# Changing a minibinder against an Acinetobacter lipoprotein

The target is an NF045616 family extracytoplasmic (lipo)protein from Acinetobacter.

Target sequence: MKIYFLTILSSFFVLSIGCAQPINHELKIGIKNSDHLCLFTENSKTYLDETNSFLVFISEIQVQGGYIHIYSREYKNRKFPINEKDCIPIPLSAIKFNTPYSINLETNKNFTTDICVNNTENKIKVEYLVAGKLNCS

Starting binder: DDLERLKKKVKRYEEELQNGVNEGGLEELEKLEKRVEALAKSSDDDEFHILARRVRMLITYFYKYLRRREAAQ

Structure prediction before any mutation:
Amino acid sequence: MKIYFLTILSSFFVLSIGCAQPINHELKIGIKNSDHLCLFTENSKTYLDETNSFLVFISEIQVQGGYIHIYSREYKNRKFPINEKDCIPIPLSAIKFNTPYSINLETNKNFTTDICVNNTENKIKVEYLVAGKLNCS
Amino acid sequence: DDLERLKKKVKRYEEELQNGVNEGGLEELEKLEKRVEALAKSSDDDEFHILARRVRMLITYFYKYLRRREAAQ
């Protein structure tokens, strides 16, 4: 009888471990044709579940703590953007320069980055923000 | 809990996030994620999987907010 108590406790402890916070993976952002952001993962260990779909979600980061949604789309039956050639294009007209955005791509993993897009000397560049920093160069 | 009720609940959280992060809301979001994921596993309706992804995004934003606030102290 004492052995059954130890077995039960071990099983219960395993269930509690499954509540860990999500692990974030790096999302890569390129520029396509000088007029689109180009979202891709460079992570070949990614797969779609049985829905054959993934979510792209973009929000403007507010200094006061909120996130204003500017883009939210489920992509179905579309090749997952591992390589830059397969990227998800986002028109630059959808975003403001020198403004912080959180860009997210969710599948079996969460791929995310925070960025600003700068236009200096007629060159459009993506600046990756350090965690907790909202200042665009 | 039916799909439409859960969709409305998730949409409310998405709207609240635009106005600022409710510090008491993370525990509620994490419970909602577990519920929706359980329904996704037990149902043939793909909409539960889509909904689970949206809840995970909300949780990600909540943790990003908390980290940003800590860094700004």

Every structure and binding outcome here is computed, and none comes from experimental measurement.

## Glu14Ser + Ile59His + Arg67Leu + Ala71Leu

Binder Glu14, in helix 1, grazes target His69. In helix 3, Ile59 rests on target Pro22, Arg67 meets Ala131 and Ala71 brushes Gly132. How does changing all four compare with the starting design, our first baseline?

The mutant is predicted to bind far worse. His59 adds a hydrogen bond to the target's Ala20 backbone, but the other new residues make only glancing contact, and bonds to target Ser53 and Tyr67 disappear elsewhere. Those losses may matter, though no single change can be blamed.

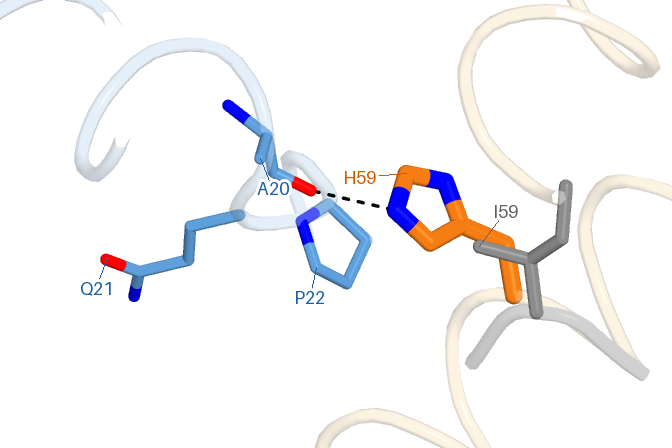
Ile59His beside target Ala20, Gln21 and Pro22, with the old side chain gray, the new one orange and target residues blue. Each close-up shows one of several predicted models, with close polar atoms joined by dashes; a bond that most other predictions lack is treated as absent in the text.

## Arg56Leu

Binder Arg56, in helix 3, lies against target Glu106 and forms a salt bridge with it. What happens with leucine there?

A much weaker binder is expected, and the model finds no reliable placement for it. Leucine cannot pair with a carboxylate, so the salt bridge is probably an anchor.

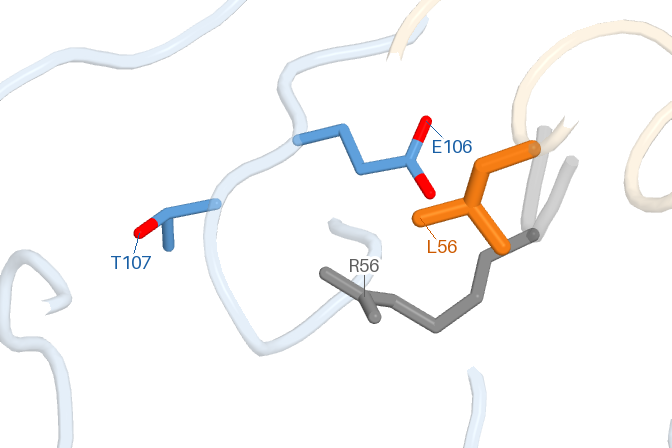
Arg56Leu near target Glu106 and Thr107.

## Arg67Trp

Binder Arg67 touches target Ala131. Does a large aromatic ring make a difference?

Predicted binding is about the same, and the baseline stays. Tryptophan also rests on Ala131, suggesting that this contact needs no charge.

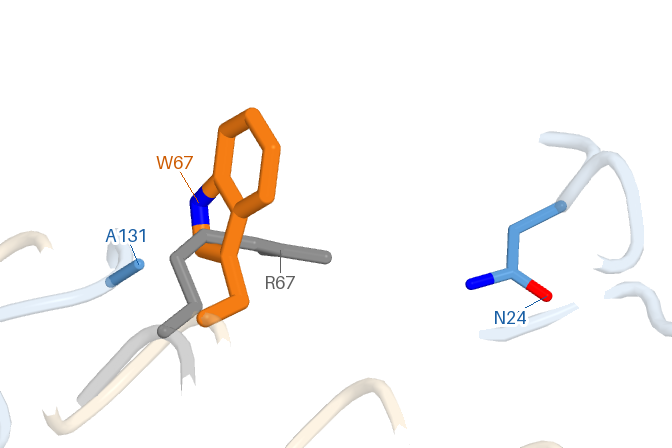
Arg67Trp with target Asn24 and Ala131.

## Arg53Leu + Met57Leu + Tyr63Arg

Along helix 3, binder Arg53 forms salt bridges with target Asp49 and Glu74 and hydrogen bonds with Thr51 and Ser53. Met57 covers target Phe57, Asn104 and Glu106, while Tyr63 leans on Gln21 and Pro22. How do these replacements fare?

The mutant is less likely to bind, by the model. Both leucines pack against target Leu55 and Glu106, and Arg63 touches Pro22, but position 53 loses its polar bonds. That is a plausible cause, although it is not isolated.

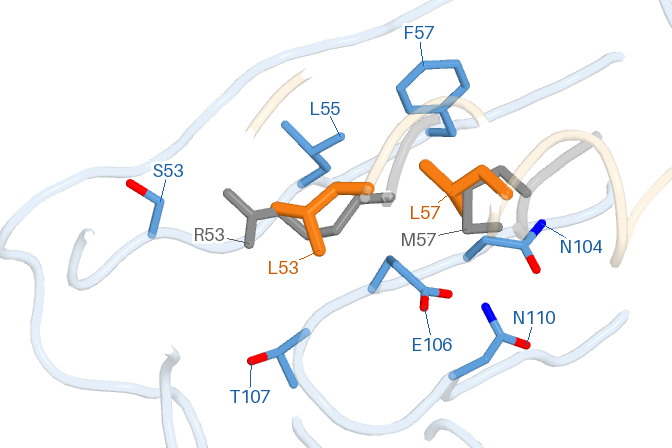
Arg53Leu + Met57Leu among target Ser53, Leu55, Phe57 and Glu106.

## Gln18Val + Asp46Asn + Arg54Leu + Tyr65Arg

Binder Gln18, in helix 1, contacts target Ile68. In helix 3, Asp46 meets target Thr51, Arg54 hydrogen-bonds to Ser72, and Tyr65 touches Gly65 while making a backbone bond with Tyr67. What follows from altering them together?

This set is expected to hurt badly. No dependable complex emerges, so contacts cannot reveal which change is responsible.

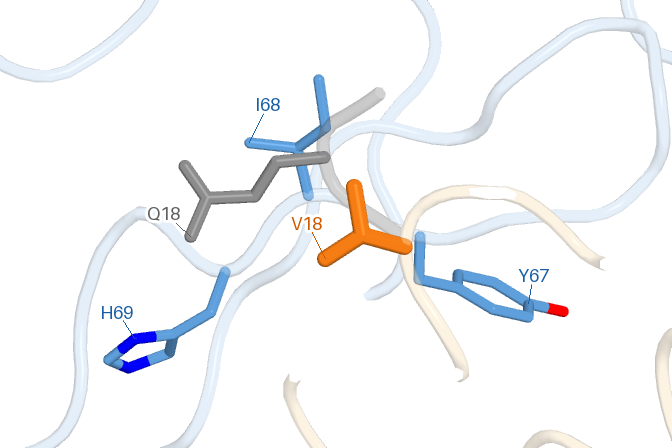
Gln18Val beside target Tyr67, Ile68 and His69.

## Ile59Val + Tyr61Arg + Tyr65Gln

Binder Tyr61, in helix 3, spreads across target Phe57, Ser59, Tyr67, Ser102 and Asn104, hydrogen-bonding to Ser59 and Asn104. Ile59 touches target Pro22, and Tyr65 meets Gly65 and Tyr67. Where does this mutant stand?

It is predicted to bind much worse, with no trustworthy pose. Removing both rings may strip away too much packing, or arginine may fit poorly at 61.

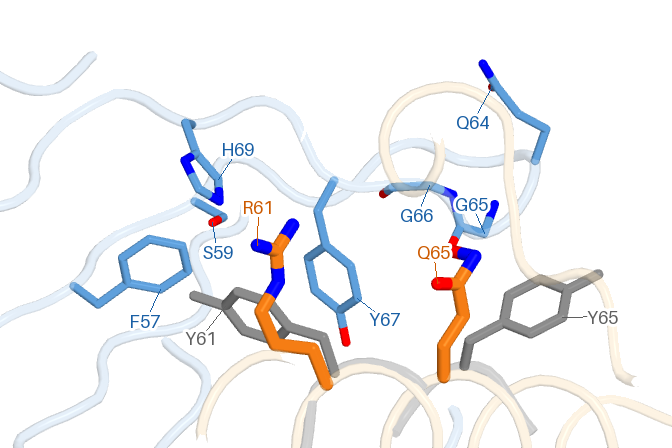
Tyr61Arg + Tyr65Gln near target Phe57, Ser59, Gly65 and Tyr67.

## Met57Glu

Binder Met57 lies over the target strands bearing Phe57, Asn104 and Glu106. What does an acidic side chain do here?

The change is expected to hurt. The binder shifts, and Glu57 touches target Leu55 and Phe57 and bonds to Ser72, while contacts with Glu50 and Thr51 are lost. A carboxylate probably sits poorly between a hydrophobic patch and the target's acidic Glu106.

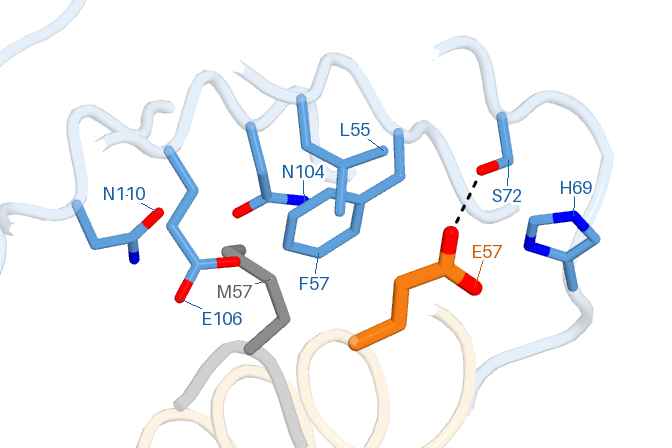
Met57Glu with target Leu55, Phe57, Ser72 and Glu106.

## Ile59Val

Binder Ile59 rests on Pro22 in a target loop. Does shortening it matter?

The model sees essentially no difference, so isoleucine stays. Valine still reaches Pro22, which suggests that the earlier triple mutant's decline came mainly from its tyrosine replacements.

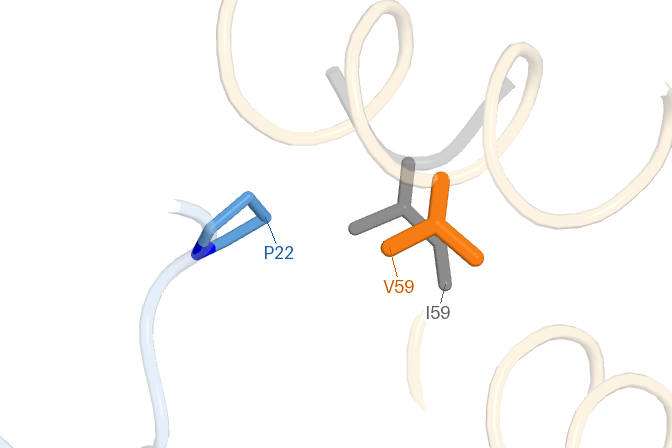
Ile59Val next to target Pro22.

## Tyr63Arg

Binder Tyr63 covers Gln21 and Pro22 in that same target loop. What is the effect of arginine alone?

Predicted binding holds roughly level, and the baseline is unchanged. Arg63 makes no lasting target contact, so the ring's packing appears dispensable.

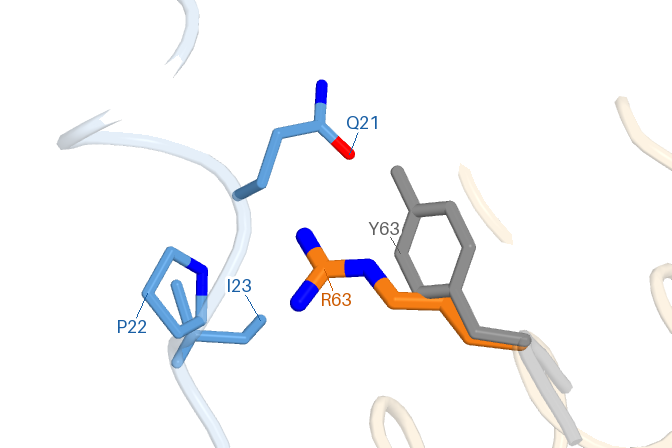
Tyr63Arg alongside target Gln21, Pro22 and Ile23.

## Met57Ile + Ile59Val + Tyr63Arg

Binder Met57 contacts target Phe57, Asn104 and Glu106, while Ile59 and Tyr63 face the Pro22 loop. How do the three changes combine?

The mutant is about as likely to bind, by the model, and is not kept. Ile57 retains methionine's partners and adds target Leu55, while Val59 and Arg63 make no consistent contact. A branched hydrophobic residue seems acceptable at 57.

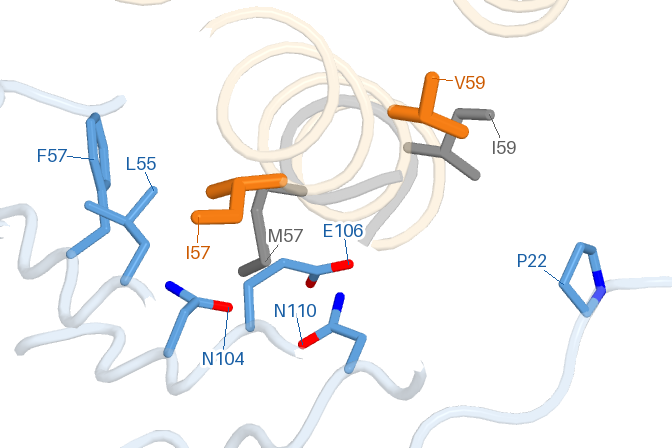
Met57Ile + Ile59Val with target Pro22, Leu55, Phe57 and Asn104.

## Gln18Lys

Binder Gln18 sits against Ile68 on a target strand. What does lysine bring?

This mutant is predicted to bind better and becomes the baseline. The backbone of Lys18 hydrogen-bonds to the backbones of target Gly66 and Tyr67, and binder Arg56 gains a bond to the Thr107 backbone. No salt bridge to lysine appears, so the benefit may come from how helix 1 settles against the strand.

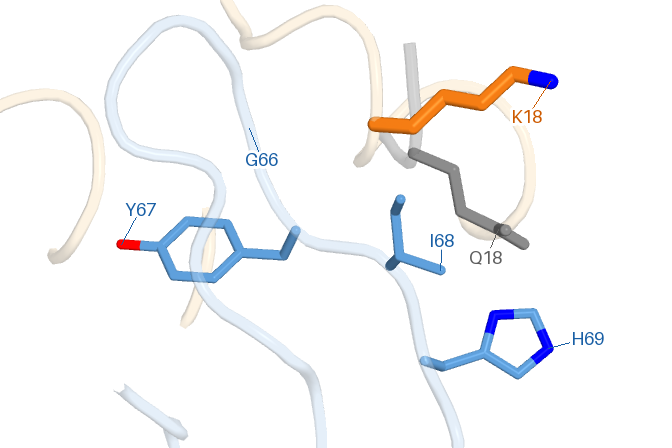
Gln18Lys along target Gly66, Tyr67, Ile68 and His69.

## Tyr61Asn

Binder Tyr61 now packs against target Phe57, Ser59, Tyr67 and Ser102, bonding to Ser59 and the Ser102 backbone. How does a small amide compare?

It is expected to make a weaker binder. Asn61 bonds to both target serines and touches Tyr67 but leaves Phe57. In this background, the polar bonds apparently do not repay the lost packing.

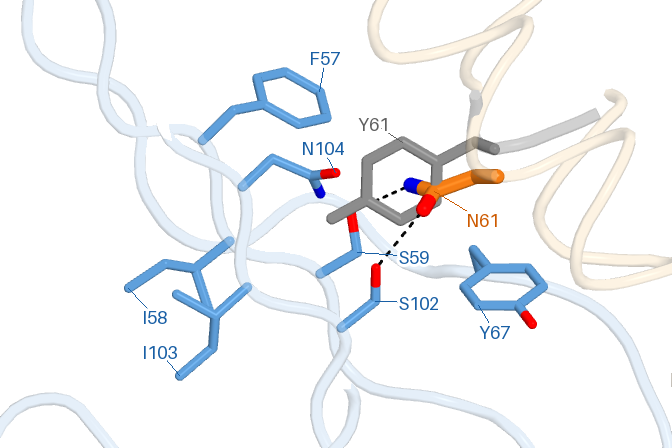
Tyr61Asn amid target Phe57, Ser59, Tyr67 and Ser102.

## His49Trp + Arg53Lys + Met57Ile

In helix 3, binder His49 bonds to target Glu50 and touches Thr51. Arg53 pairs with target Asp49 and Glu74 and bonds to Thr51 and Ser53, while Met57 now packs only on Phe57. What does this trio do?

The model rates it more likely to bind, and all three changes enter the baseline. Trp49 rests on target Thr51. Lys53 keeps the links to target Asp49 and Ser53 and packs against Leu55, Glu106 and Thr107, while Ile57 spans Leu55, Phe57, Asn104 and Glu106. Broader packing with a retained charge may explain the gain, but the credit cannot be divided.

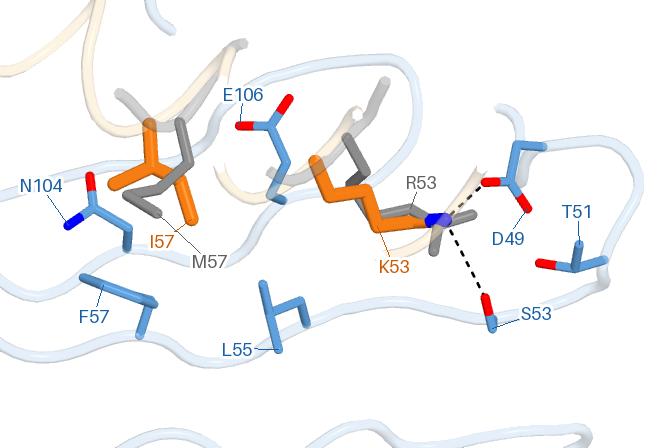
Arg53Lys + Met57Ile facing target Asp49, Ser53, Leu55 and Phe57.

## Gly24Glu + Arg54His + Thr60Val + Tyr61Asn

Binder Gly24, in helix 2, has no regular target partner. In helix 3, Arg54 touches target Phe57 and bonds to Ser72, Thr60 bonds to Asn24, and Tyr61 covers the patch around Ser59 and Tyr67. What is the joint result?

A stronger binder is expected, and this mutant is the new baseline. Glu24 stays clear of the target. His54 rests on target Phe57, Val60 meets Asn110, and Asn61 touches Tyr67 and bonds to Ser102 and Asn104. Binder Glu14 also gains a bond to target His69. Since Tyr61Asn alone was predicted to hurt, either its neighbours alter its fit or the other changes outweigh its cost.

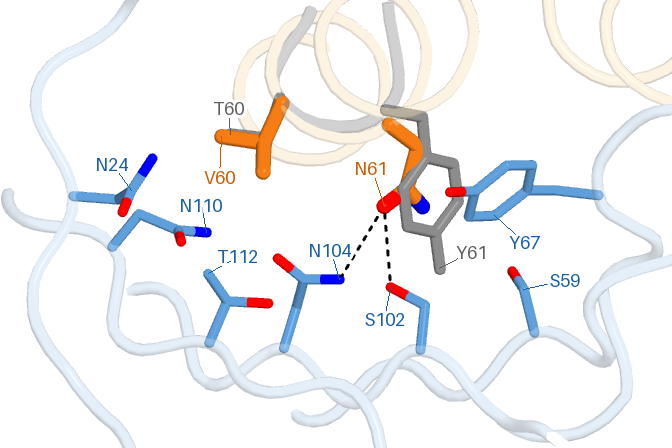
Tyr61Asn + Thr60Val near target Tyr67, Ser102, Asn104 and Asn110.

## Lys18Phe

Binder Lys18 touches target Ile68 and shares a backbone hydrogen bond with Gly66. How does phenylalanine perform?

The mutant is predicted to bind far worse. Phe18 packs on target Tyr67 instead, and both the Gly66 bond and binder Glu14's bond to His69 vanish. The ring probably disturbs the seating of helix 1.

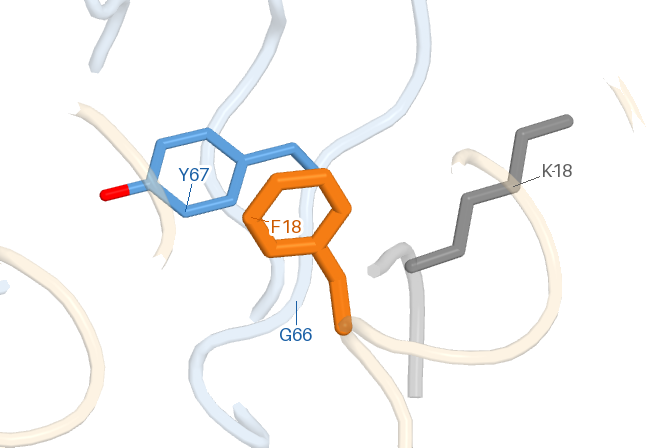
Lys18Phe by target Gly66 and Tyr67, with the old binder laid onto the new pose.

## Asn61Trp

Binder Asn61 touches target Tyr67 and bonds to Ser102 and Asn104. What happens with tryptophan in its place?

The change is expected to hurt. Trp61 reaches target Phe57, Ile58, Ser59, Tyr67 and His69 and still bonds to Ser102. However, the Asn104 bond goes, as do binder Asp46's salt bridge to target Lys76 and Lys53's bond to Ser53. The bulky ring may gain local contact by displacing the rest of helix 3.

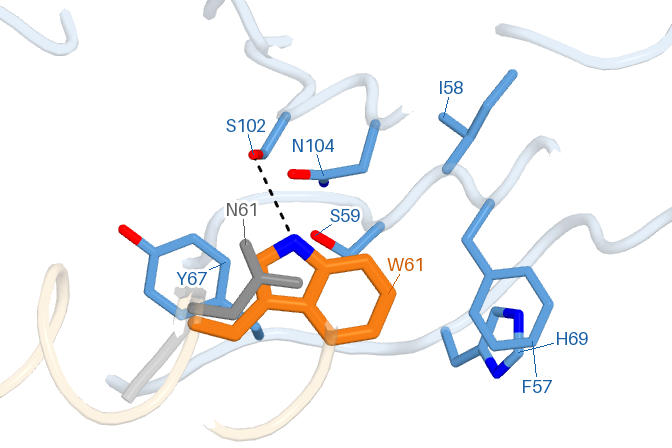
Asn61Trp among target Phe57, Ser59, Tyr67, His69 and Ser102.

## Lys53Phe + Arg56Tyr + Asn61Met + Lys64Arg

Along helix 3, binder Lys53, Arg56 and Lys64 form salt bridges with target Asp49, Glu106 and Asp114, respectively. Asn61 bonds to target Ser102 and Asn104. What comes of replacing all four?

This mutant is far less likely to bind, by the model, which cannot place it with confidence. Losing the charges at 53 and 56 is a likely cause, consistent with Arg56Leu. Met61 and Arg64 cannot be judged separately.

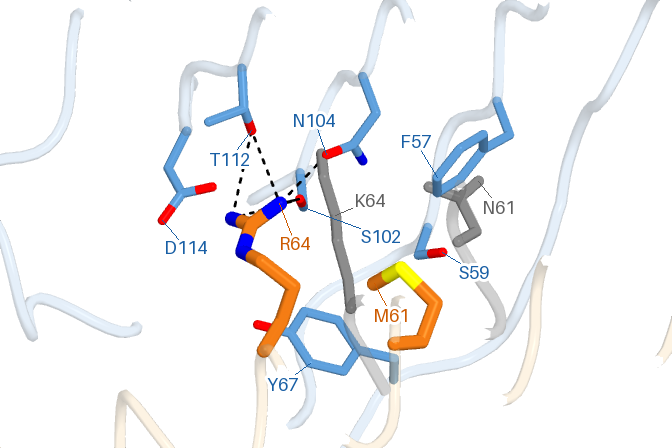
Lys64Arg + Asn61Met near target Tyr67, Ser102, Asn104 and Asp114.

## Phe48Tyr + Lys53Arg + His54Arg

Binder Phe48, in helix 3, makes no sustained target contact. Lys53 pairs with target Asp49 and packs against Phe54, Leu55, Glu106 and Thr107, while His54 rests on Phe57. How does restoring both arginines, with Tyr48, turn out?

A much weaker binder is expected. Tyr48 remains off the interface, and Arg53 regains links to target Glu74 and Thr51. Arg54 leaves target Phe57 and only skims Leu55, and binder Glu14 loses His69. These losses may contribute, but the contacts do not fully explain so large a drop.

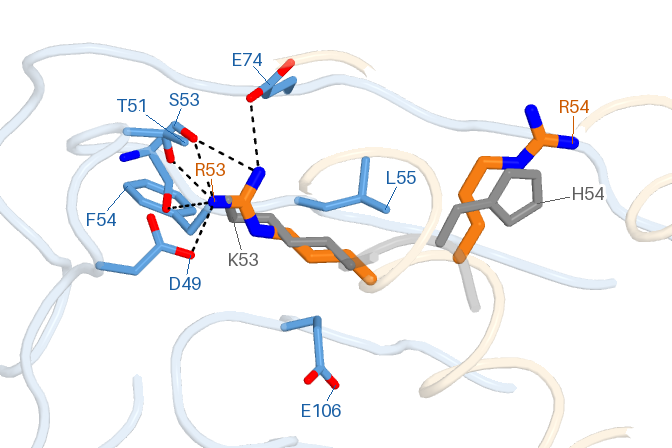
Lys53Arg + His54Arg with target Asp49, Thr51, Leu55 and Glu74.

## Leu17Ala + Trp49Lys + Lys53Arg + Asn61Asp

Binder Leu17, in helix 1, meets target Tyr67 through packing and a backbone bond. Trp49 covers target Glu50 and Thr51, Lys53 pairs with Asp49, and Asn61 bonds to Ser102 and Asn104. What do these changes yield?

The mutant is predicted to bind worse. Ala17, Arg53 and Asp61 keep those partners, and Lys49 adds a salt bridge to target Glu50. Binder Glu14 again loses its bond to target His69, but the contacts offer no clear explanation.

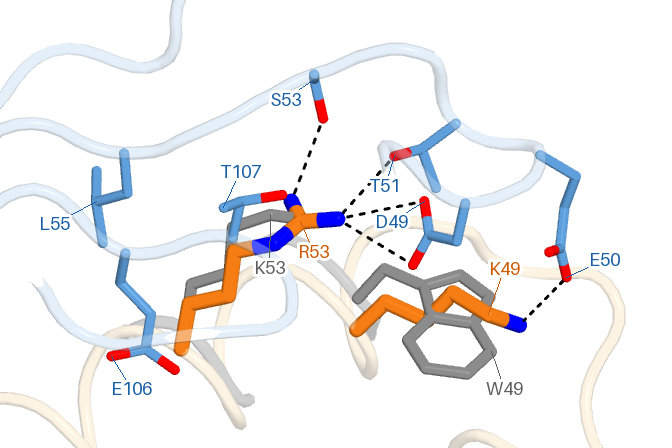
Lys53Arg + Trp49Lys beside target Asp49, Glu50, Thr51 and Ser53.

## The final design

The best design carries Gln18Lys + Gly24Glu + His49Trp + Arg53Lys + Arg54His + Met57Ile + Thr60Val + Tyr61Asn. It is predicted to bind far better than the start, with a confidently modelled interface.

Final sequence: DDLERLKKKVKRYEEELKNGVNEEGLEELEKLEKRVEALAKSSDDDEFWILAKHVRILIVNFYKYLRRREAAQ

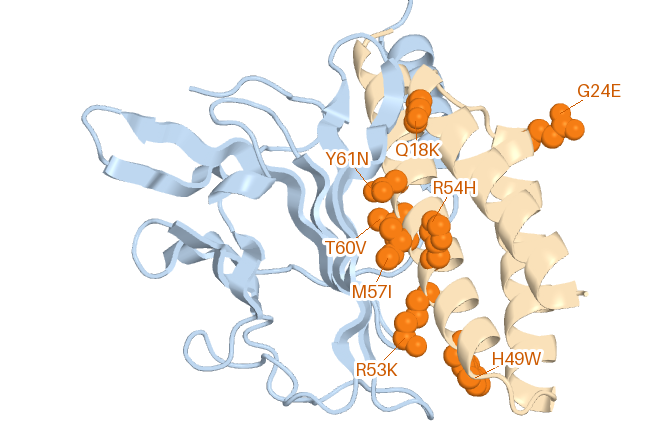
The whole final complex, with the target pale blue, the binder pale orange and side chains that differ from the start as orange spheres.

## What this target wants from a binder

The predictions favor a helix 3 that presents positive charges to the target's acids: binder Lys53 to Asp49, Arg56 to Glu106 and Lys64 to Asp114. The evidence is clearest for Arg56, whereas Lys64 is never changed alone. Between these charges, they favor a hydrophobic residue such as Ile57 over target Leu55 and Phe57, flanked by binder His54 and Val60, which arrive only in combination.

Position 61 appears to depend on context. Tyrosine is preferred in the earlier background, while the final design uses asparagine to bond with target Ser102 and Asn104. In helix 1, the model favors Lys18 and Leu17 making backbone bonds with target Gly66 and Tyr67, and Glu14 reaching His69. Binder positions 59, 63 and 67 tolerate the single changes tried.

The predictions argue against removing the charge at 56, and probably at 53, and against glutamate at 57, phenylalanine at 18 or tryptophan at 61. They favor a binder seated well along both helices over one that merely adds contacts at one spot.